The target is a Knr4/Smi1-like domain-containing protein from Ruminococcus, possibly just one domain of it.

Target sequence: MYNMKERIEHIKAVQDNWMQSEFASPATDSQIEAFEKTANVIIPESYKVFLRLSNGAELFGGDCKLYSADMNVKFRINYDFSNGSVPDELLILGFYNSQHICFDKRYDSFIFYEYEDYDDISEECLMFSDFYEVLDYITDIATT

Starting nanobody, numbered sequentially along the chain: EVQLVESGGGLVQAGGSLRLSCVASGINVKFHSLAWYRQPPGNERDWVATILYRNTKYADSVKGRFTVSRDNAKNTLYLQMNSLEPEDTATYYCWDRNSKIWGQGTLVTVSS

The predicted pose of the binder on its target:
């Protein structure tokens, strides 16, 4: 079973000229805690594991953007490019194509949310148990 | 164009088993959020089970009796139904959340 560092190394290894990924410097625990306090959010632990290795990322030629714990950048955690169309109970962690990558703490689960999905957010829909699985899913799509 | 076609419904005695199939075209079942719903006669559609990538979830009423699965090579979604009860009588539909497309449904009748 791969850890987060091994997943990042795998993503780097499967790159080609048209599908490149860019990673950032690690976030410190102090940076993450300061962000949580300022933005009034609680970041899921599996995403914090990622942040401690890379404070945000752009994956697979820009198809995926993972947001950072940094109030000084546009693509920070909980940035909503859809102008408030994402329900307040979802924490926004990034995007994949037209979908928001979100965490729903009601179900302790990750969901891909799209504008037209707002009526379908329930326990029976699109759920991943942790961010490791989210990355595996995106990577499998990108390399298939 | 996305198309979902269910089959495998029929009449079965209580305690029996059936396997439903949903053959998909226009999508890759490996990466879509796919679900089974059922509509008992004269009632609304109820959620039965969902499969997404490596995860499955089930309604409490079917846990332990029903199994959702897929065969990626055949682009087909399955619902294995065991220990059937008369309350399982319904038209069963497969649904692709990503495309919002429903299948036509297949009728399951469980007789006592």
């Amino acid at each position: 079973m791969y850890n987060m560092k091994e997943r990042i190394e795998h993503i780097k290894a499967v790159q080609d000229n048209w599908m490149q990924s860019e990673f950032a410097s690690p976030a410190t625990d102090s940076q993450i805690e300061a962000f949580e306090k300022t933005a009034n959010v609680i970041i899921p632990e599996s995403y914090k594991v990622f942040l401690r290795l890379s404070n945000g990322a752009e994956l697979f030629g820009g198809d995926c953007k993972l947001y950072s714990a940094d109030m000084n950048v546009k693509f920070r955690i909980n940035y909503d490019f859809s102008n408030g169309s994402v329900p307040d109970e979802l924490l926004i962690l990034g995007f994949y194509n037209s979908q928001h990558i979100c965490f729903d703490k009601r179900y302790d689960s990750f969901i891909f949310y799209e504008y037209e999905d707002y009526d379908d957010i329930s326990e029976e829909c699109l759920m991943f148990s942790d961010f490791y699985e989210v990355l595996d899913y995106i990577t499998d799509i990108a390399t298939t | 164009e996305v198309q979902l076609v269910e089959s495998g419904g029929g009449l079965v005695q209580a305690g029996g088993s059936l396997r439903l199939s949903c053959v998909a075209s226009g999508i890759n079942v490996k990466f879509h959020s796919l679900a089974w719903y059922r509509q008992p006669p004269g009632n609304e559609r109820d959620w039965v089970a969902t499969i997404l990538y490596r995860n499955t979830k089930y309604a409490d009423s079917v846990k332990g009796r029903f199994t959702v699965s897929r065969d990626n090579a055949k682009n087909t979604l399955y619902l294995q139904m065991n220990s059937l009860e008369p309350e399982d009588t319904a038209t069963y539909y497969c649904w692709d959340r990503n495309s919002k497309i429903w299948g036509q449904g297949t009728l399951v009748t469980v007789s006592s």

All structures and binding outcomes here come from computed models, and none has been measured.

The binder's K57, in CDR2, hydrogen-bonds to the backbone of target E123. Would K57R be a predicted gain or loss for binding? A large loss. The variant has no reliable modelled pose, so its contacts cannot be read. Arginine keeps the charge, but its broad, flat tip may fit poorly where lysine's compact amine meets the backbone. The starting design remains the current lead.

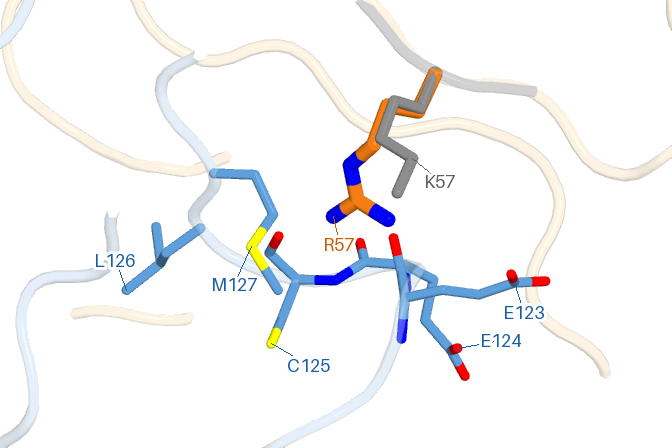
K57R is overlaid on the starting pose near target residues E123 to M127, with the old side chain gray, the new one orange and the target's residues blue. Only one of the repeated predictions is pictured each time, with dashes for its possible hydrogen bonds; some don't hold up in repeat predictions, and the text doesn't count them.

In CDR1, the binder's F31 rests against target Y137, D140, I141 and T144, and its backbone hydrogen-bonds to Y137. Is predicted binding preserved, improved or reduced following F31W? Improved. Tryptophan keeps the same partners, and its larger ring probably covers this helical surface more fully. Nearby, the binder's T50 and N55 gain contacts with target M127, R54 switches its salt bridge from target D136 to D140, K30 loses its bridge to D140, and L52 leaves target L126. This variant becomes the current lead.

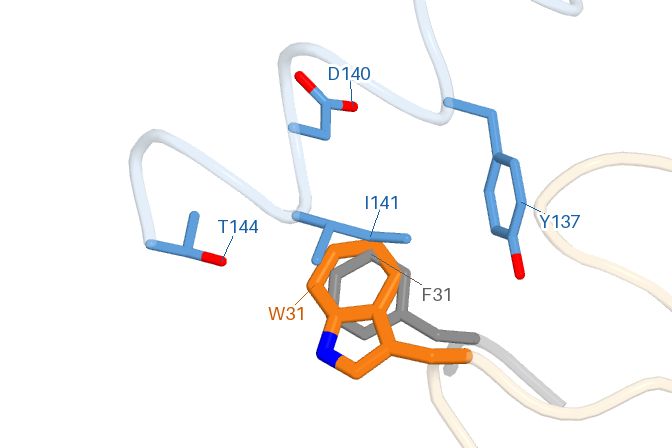
F31W is shown with target Y137, D140, I141 and T144.

The binder's S33, also in CDR1, has no lasting contact with the target. Is S33Q expected to be favourable or unfavourable for binding? Favourable. Glutamine forms a hydrogen bond to the backbone of target C125, apparently spanning a gap that serine is too short to cross. The substitution joins F31W in the current lead.

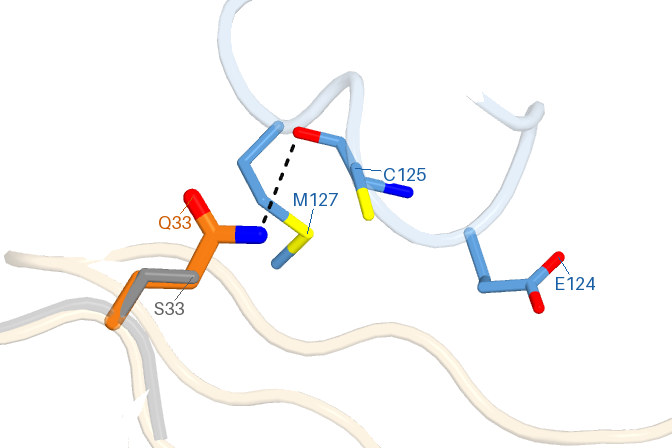
S33Q is shown with target E124, C125 and M127.

Consider T50V, at a binder CDR2 residue that lies against target M127. Does it raise, lower or preserve predicted binding? It lowers it sharply, and no dependable pose emerges. Valine has nearly threonine's shape but replaces the hydroxyl with a methyl group. That hydroxyl may matter, since T50 hydrogen-bonds to the backbone of target E124 in the starting design, although the current lead's model lacks that bond. T50 stays.

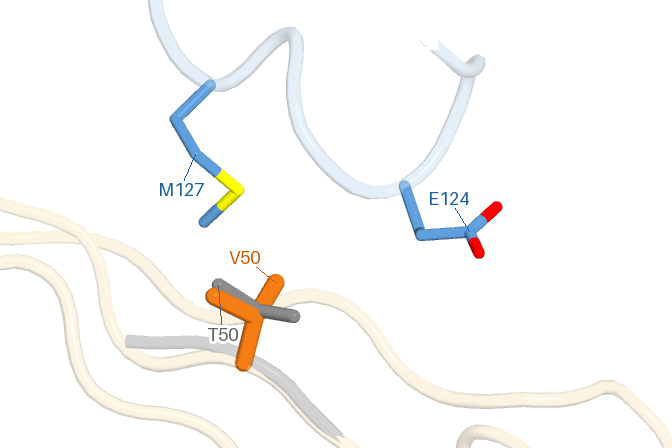
T50V is overlaid on the lead's pose beside target E124 and M127.

The binder's W31 covers target Y137, D140, I141 and T144, with a backbone hydrogen bond to Y137. Would W31E be a gain or a loss for modelled binding? A large loss. The backbone bond survives, but glutamate packs only against I141, and the binder's Y53 loses its hydrogen bond to target D140. New contacts from the binder's K30 to target I141 and T144 do not compensate. The likely cost is both the missing ring and a negative charge placed near D140, so W31 is kept.

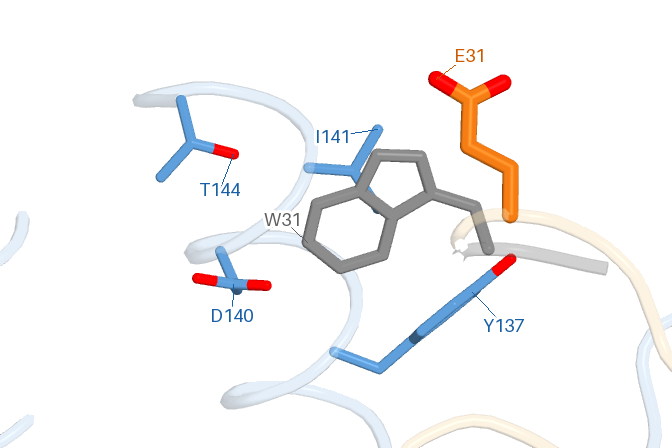
W31E is shown with target Y137, D140, I141 and T144.

In the current lead, the binder's K57 hydrogen-bonds to the backbones of target E123 and L126 and leans on M127. Is predicted binding preserved, improved or reduced by K57R in this setting? Greatly reduced. Arginine keeps the L126 bond and the M127 contact, but it now lies against E123 without bonding to its backbone. This suggests that the site depends on the geometry of lysine's tip, with positive charge alone being insufficient. The lead is unchanged.

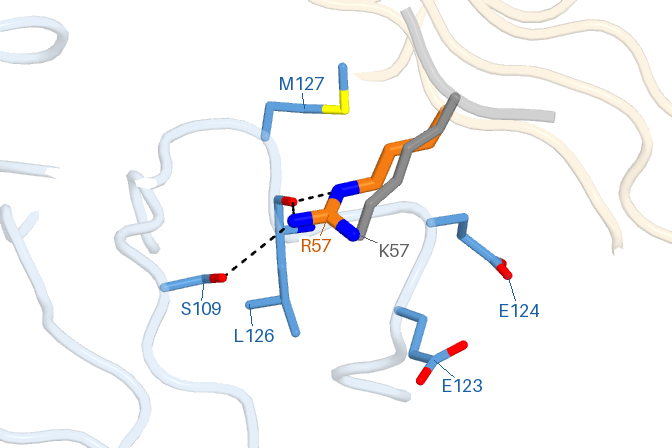
K57R is shown with target S109, E123, E124, L126 and M127.

The binder's K30, in CDR1, only grazes target T144. Its Y53, in CDR2, packs against target F128, D136, Y137 and D140, hydrogen-bonding to D140 and the backbone of D136. Are K30N and Y53D together predicted to be favourable or unfavourable? Strongly unfavourable, with no credible pose. Y53D is the likelier cause, since it removes a well-connected ring and puts an acid beside target aspartates, but the paired change cannot separate their effects. Neither is carried forward.

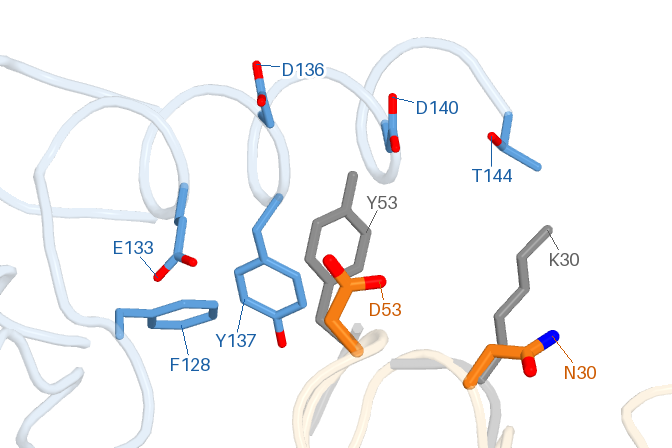
K30N and Y53D are overlaid on the lead's pose near target F128, E133, D136, Y137, D140 and T144.

Consider Q33Y, where the binder's glutamine hydrogen-bonds to the backbone of target C125. Does it raise, lower or preserve expected binding? It lowers it substantially. Tyrosine bonds to the backbone of target E124 instead and presses against C125 and M127. The binder's K57 gains contact with target E124, while R97 loses contact with target I111. The added contacts do not explain the result, though a rigid ring may crowd a space that suits a flexible amide. Q33 remains.

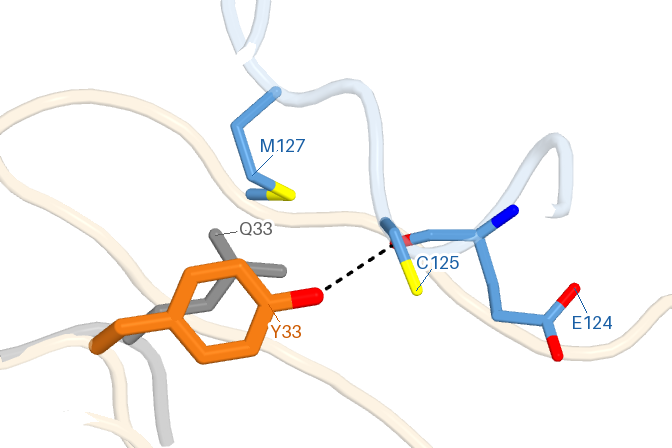
Q33Y is shown with target E124, C125 and M127.

In the binder's CDR1, K30 brushes target T144 and H32 has no stable target contact. Would K30R with H32D be a predicted gain or loss? A gain. R30 still only brushes T144, and D32 makes no lasting contact, so the interface offers no direct explanation. An effect on the shape of CDR1 is possible, but neither substitution can be credited alone. Both enter the current lead.

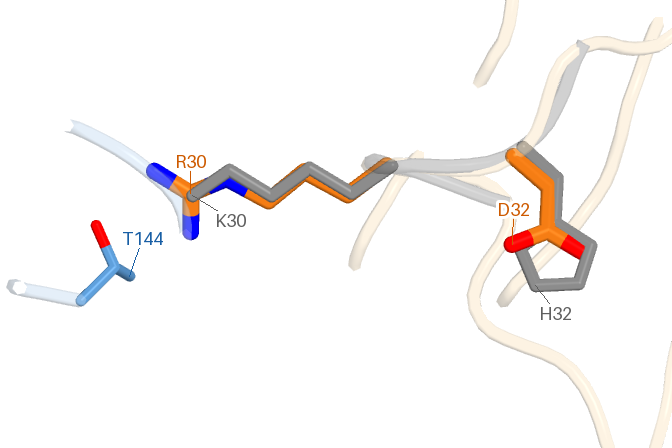
K30R and H32D are shown with target T144.

The binder's R97, in CDR3, lies against target I111, hydrogen-bonds to the backbone of F112 and forms a salt bridge with D117. Is modelled binding preserved, improved or reduced following R97Y? Greatly reduced. Tyrosine gives up all of these and rests on target C125 instead. A neutral ring presumably cannot replace a long, charged side chain that links the target's strand to a nearby acid. The lead keeps R97.

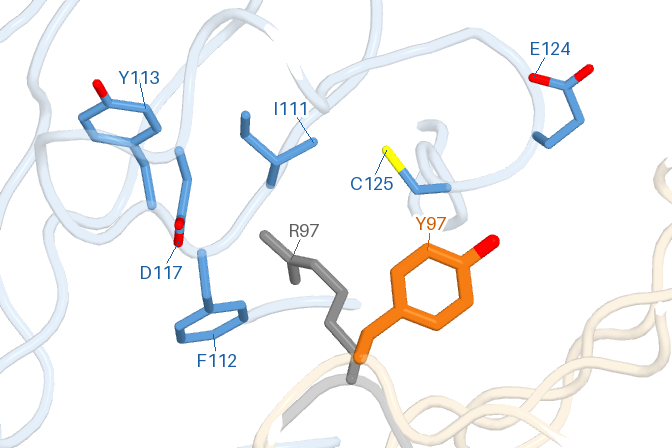
R97Y is shown with target I111, F112, Y113, D117, E124 and C125.

The binder's Y53 sits against target F128, D136, Y137 and D140, with hydrogen bonds to D140 and the D136 backbone. Is Y53R predicted to be favourable or unfavourable for binding? Strongly unfavourable, and the complex has no trustworthy pose. A positive charge might seem suited to the target's aspartates, yet this variant fares badly, as does the one carrying Y53D. The position probably needs tyrosine's combination of aromatic packing and hydrogen bonding, and Y53 stays.

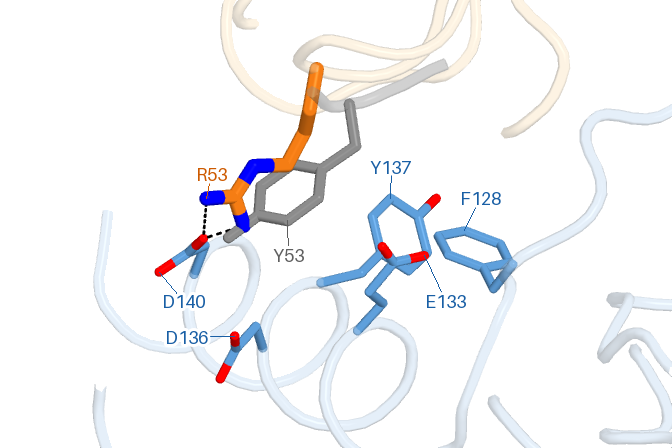
Y53R is shown with target F128, E133, D136, Y137 and D140.

Consider K100R, at a binder CDR3 lysine that touches target E116 and forms a salt bridge with D117. Does it raise, lower or preserve predicted binding? It roughly preserves it. Arginine still lies against E116 and moves the salt bridge from D117 to E116. With neighbouring acids to choose from, this site appears to accept either positive side chain. The current lead retains K100.

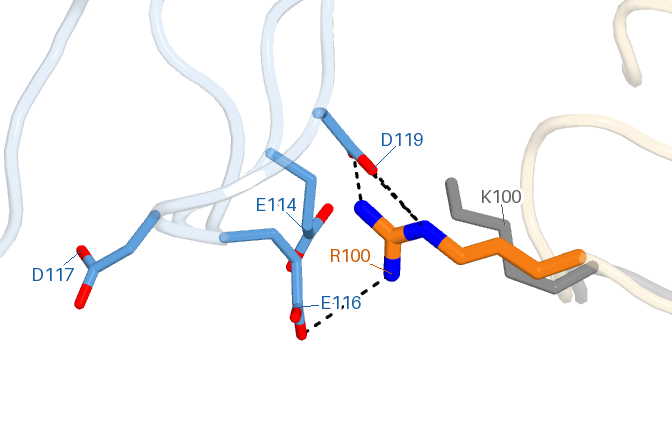
K100R is shown with target E114, E116, D117 and D119.

The binder's K57 contacts target M127 and bonds to the backbones of E123 and L126. Would K57N be an expected gain or loss for binding? A loss, though milder than with arginine. Asparagine keeps the M127 contact but neither hydrogen bond, probably because it is too short. Together with K57R, this suggests that both lysine's reach and its compact tip matter, and K57 is retained.

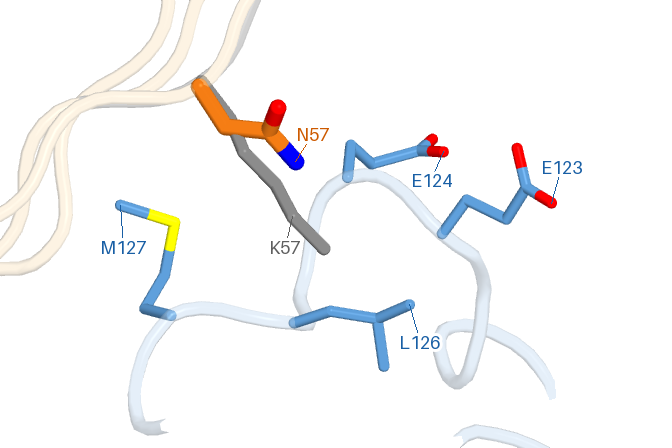
K57N is shown with target E123, E124, L126 and M127.

The binder's R97 engages target I111, the F112 backbone and D117. Is predicted binding preserved, improved or reduced following R97N? Reduced, though less severely than with tyrosine. Asparagine makes no persistent target contact, and the binder's K100 shifts its salt bridge from target D117 to E116. Both replacements leave D117 without its arginine partner, which points to length and positive charge as the useful features. The lead stays as it is.

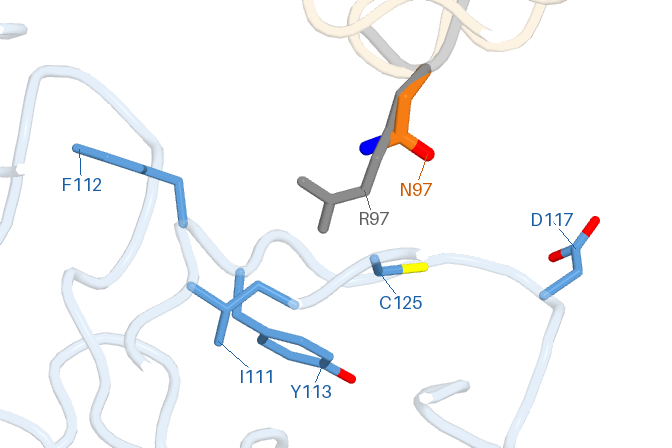
R97N is shown with target I111, F112, Y113, D117 and C125.

In the current lead, the binder's T50 hydrogen-bonds to the backbone of target E124 and packs against M127. Is T50I expected to be favourable or unfavourable? Strongly unfavourable, with no convincing pose. Isoleucine adds bulk, but the smaller valine also fares badly, so the missing hydroxyl is the more likely common cause. T50 is kept.

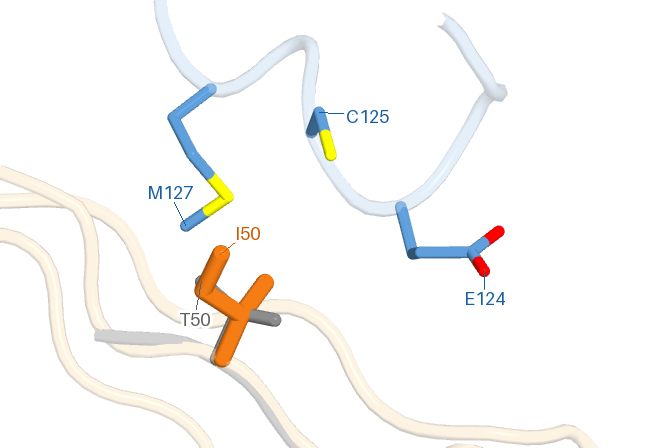
T50I is overlaid on the lead's pose beside target E124, C125 and M127.

Consider L52G, where the binder's CDR2 leucine nestles against target M127, F128 and Y137. Does it raise, lower or preserve computed binding? It lowers it sharply. Glycine makes only a glancing contact with target L126, and the binder's Q33 and T50 also turn to L126. T50 loses target M127, R54 its salt bridge to target D140, and N55 its hydrogen bond to target E133. Removing leucine probably empties a hydrophobic site and loosens the surrounding loop, so L52 stays.

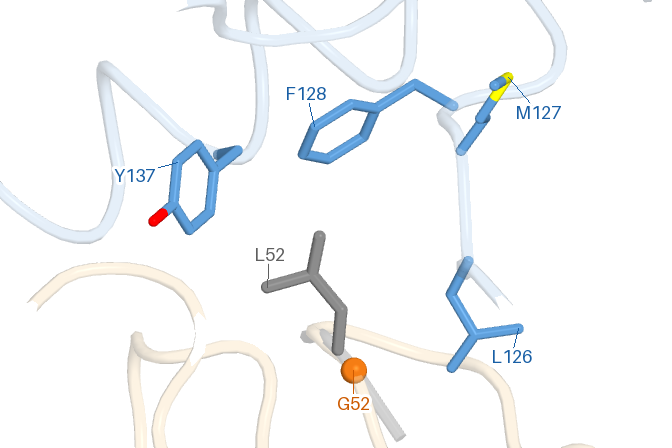
L52G is shown with target L126, M127, F128 and Y137.

The best design overall carries K30R, F31W, H32D and S33Q. Its predicted binding is far better than that of the starting nanobody, and its interface is modelled with confidence.

Final sequence: EVQLVESGGGLVQAGGSLRLSCVASGINVRWDQLAWYRQPPGNERDWVATILYRNTKYADSVKGRFTVSRDNAKNTLYLQMNSLEPEDTATYYCWDRNSKIWGQGTLVTVSS

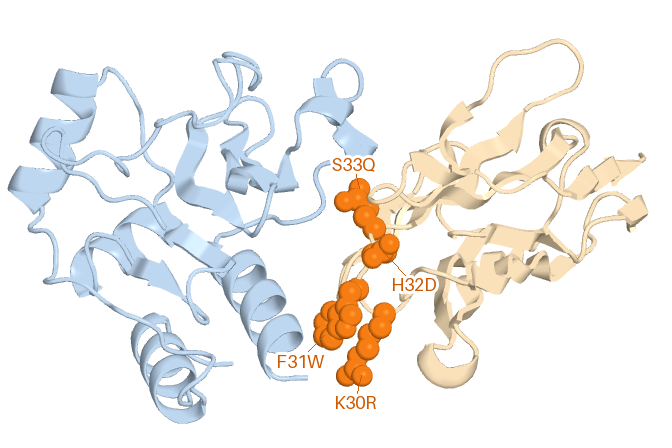
The whole final complex is shown with the target pale blue, the binder pale orange and the side chains that differ from the start as orange spheres.

The predictions favour a binder that covers the target's hydrophobic surface around M127, F128, Y137 and I141. That calls for a large aromatic at binder position 31, preferably tryptophan, with leucine at 52 and tyrosine at 53. Beside this patch, the target offers backbone hydrogen bonds from E123 to L126, best met by the binder's threonine at 50 and lysine at 57. Glutamine is the preferred residue tried at 33, although its bond to target C125 is not a steady feature of the final model.

Around the target's acids E116 and D117, the models favour arginine at binder position 97 and either lysine or arginine at 100. The binder's W47, R54 and N55 also meet target acids (E124, D140 and E133, respectively), but are untested by substitution, and R30 and D32 are supported only as a pair. The predictions argue against an acid at 31, a charge in place of the ring at 53, glycine at 52, a bulky ring at 33 and neutral replacements at 97. They also discourage losing the hydroxyl at 50 or exchanging the lysine at 57, even for arginine.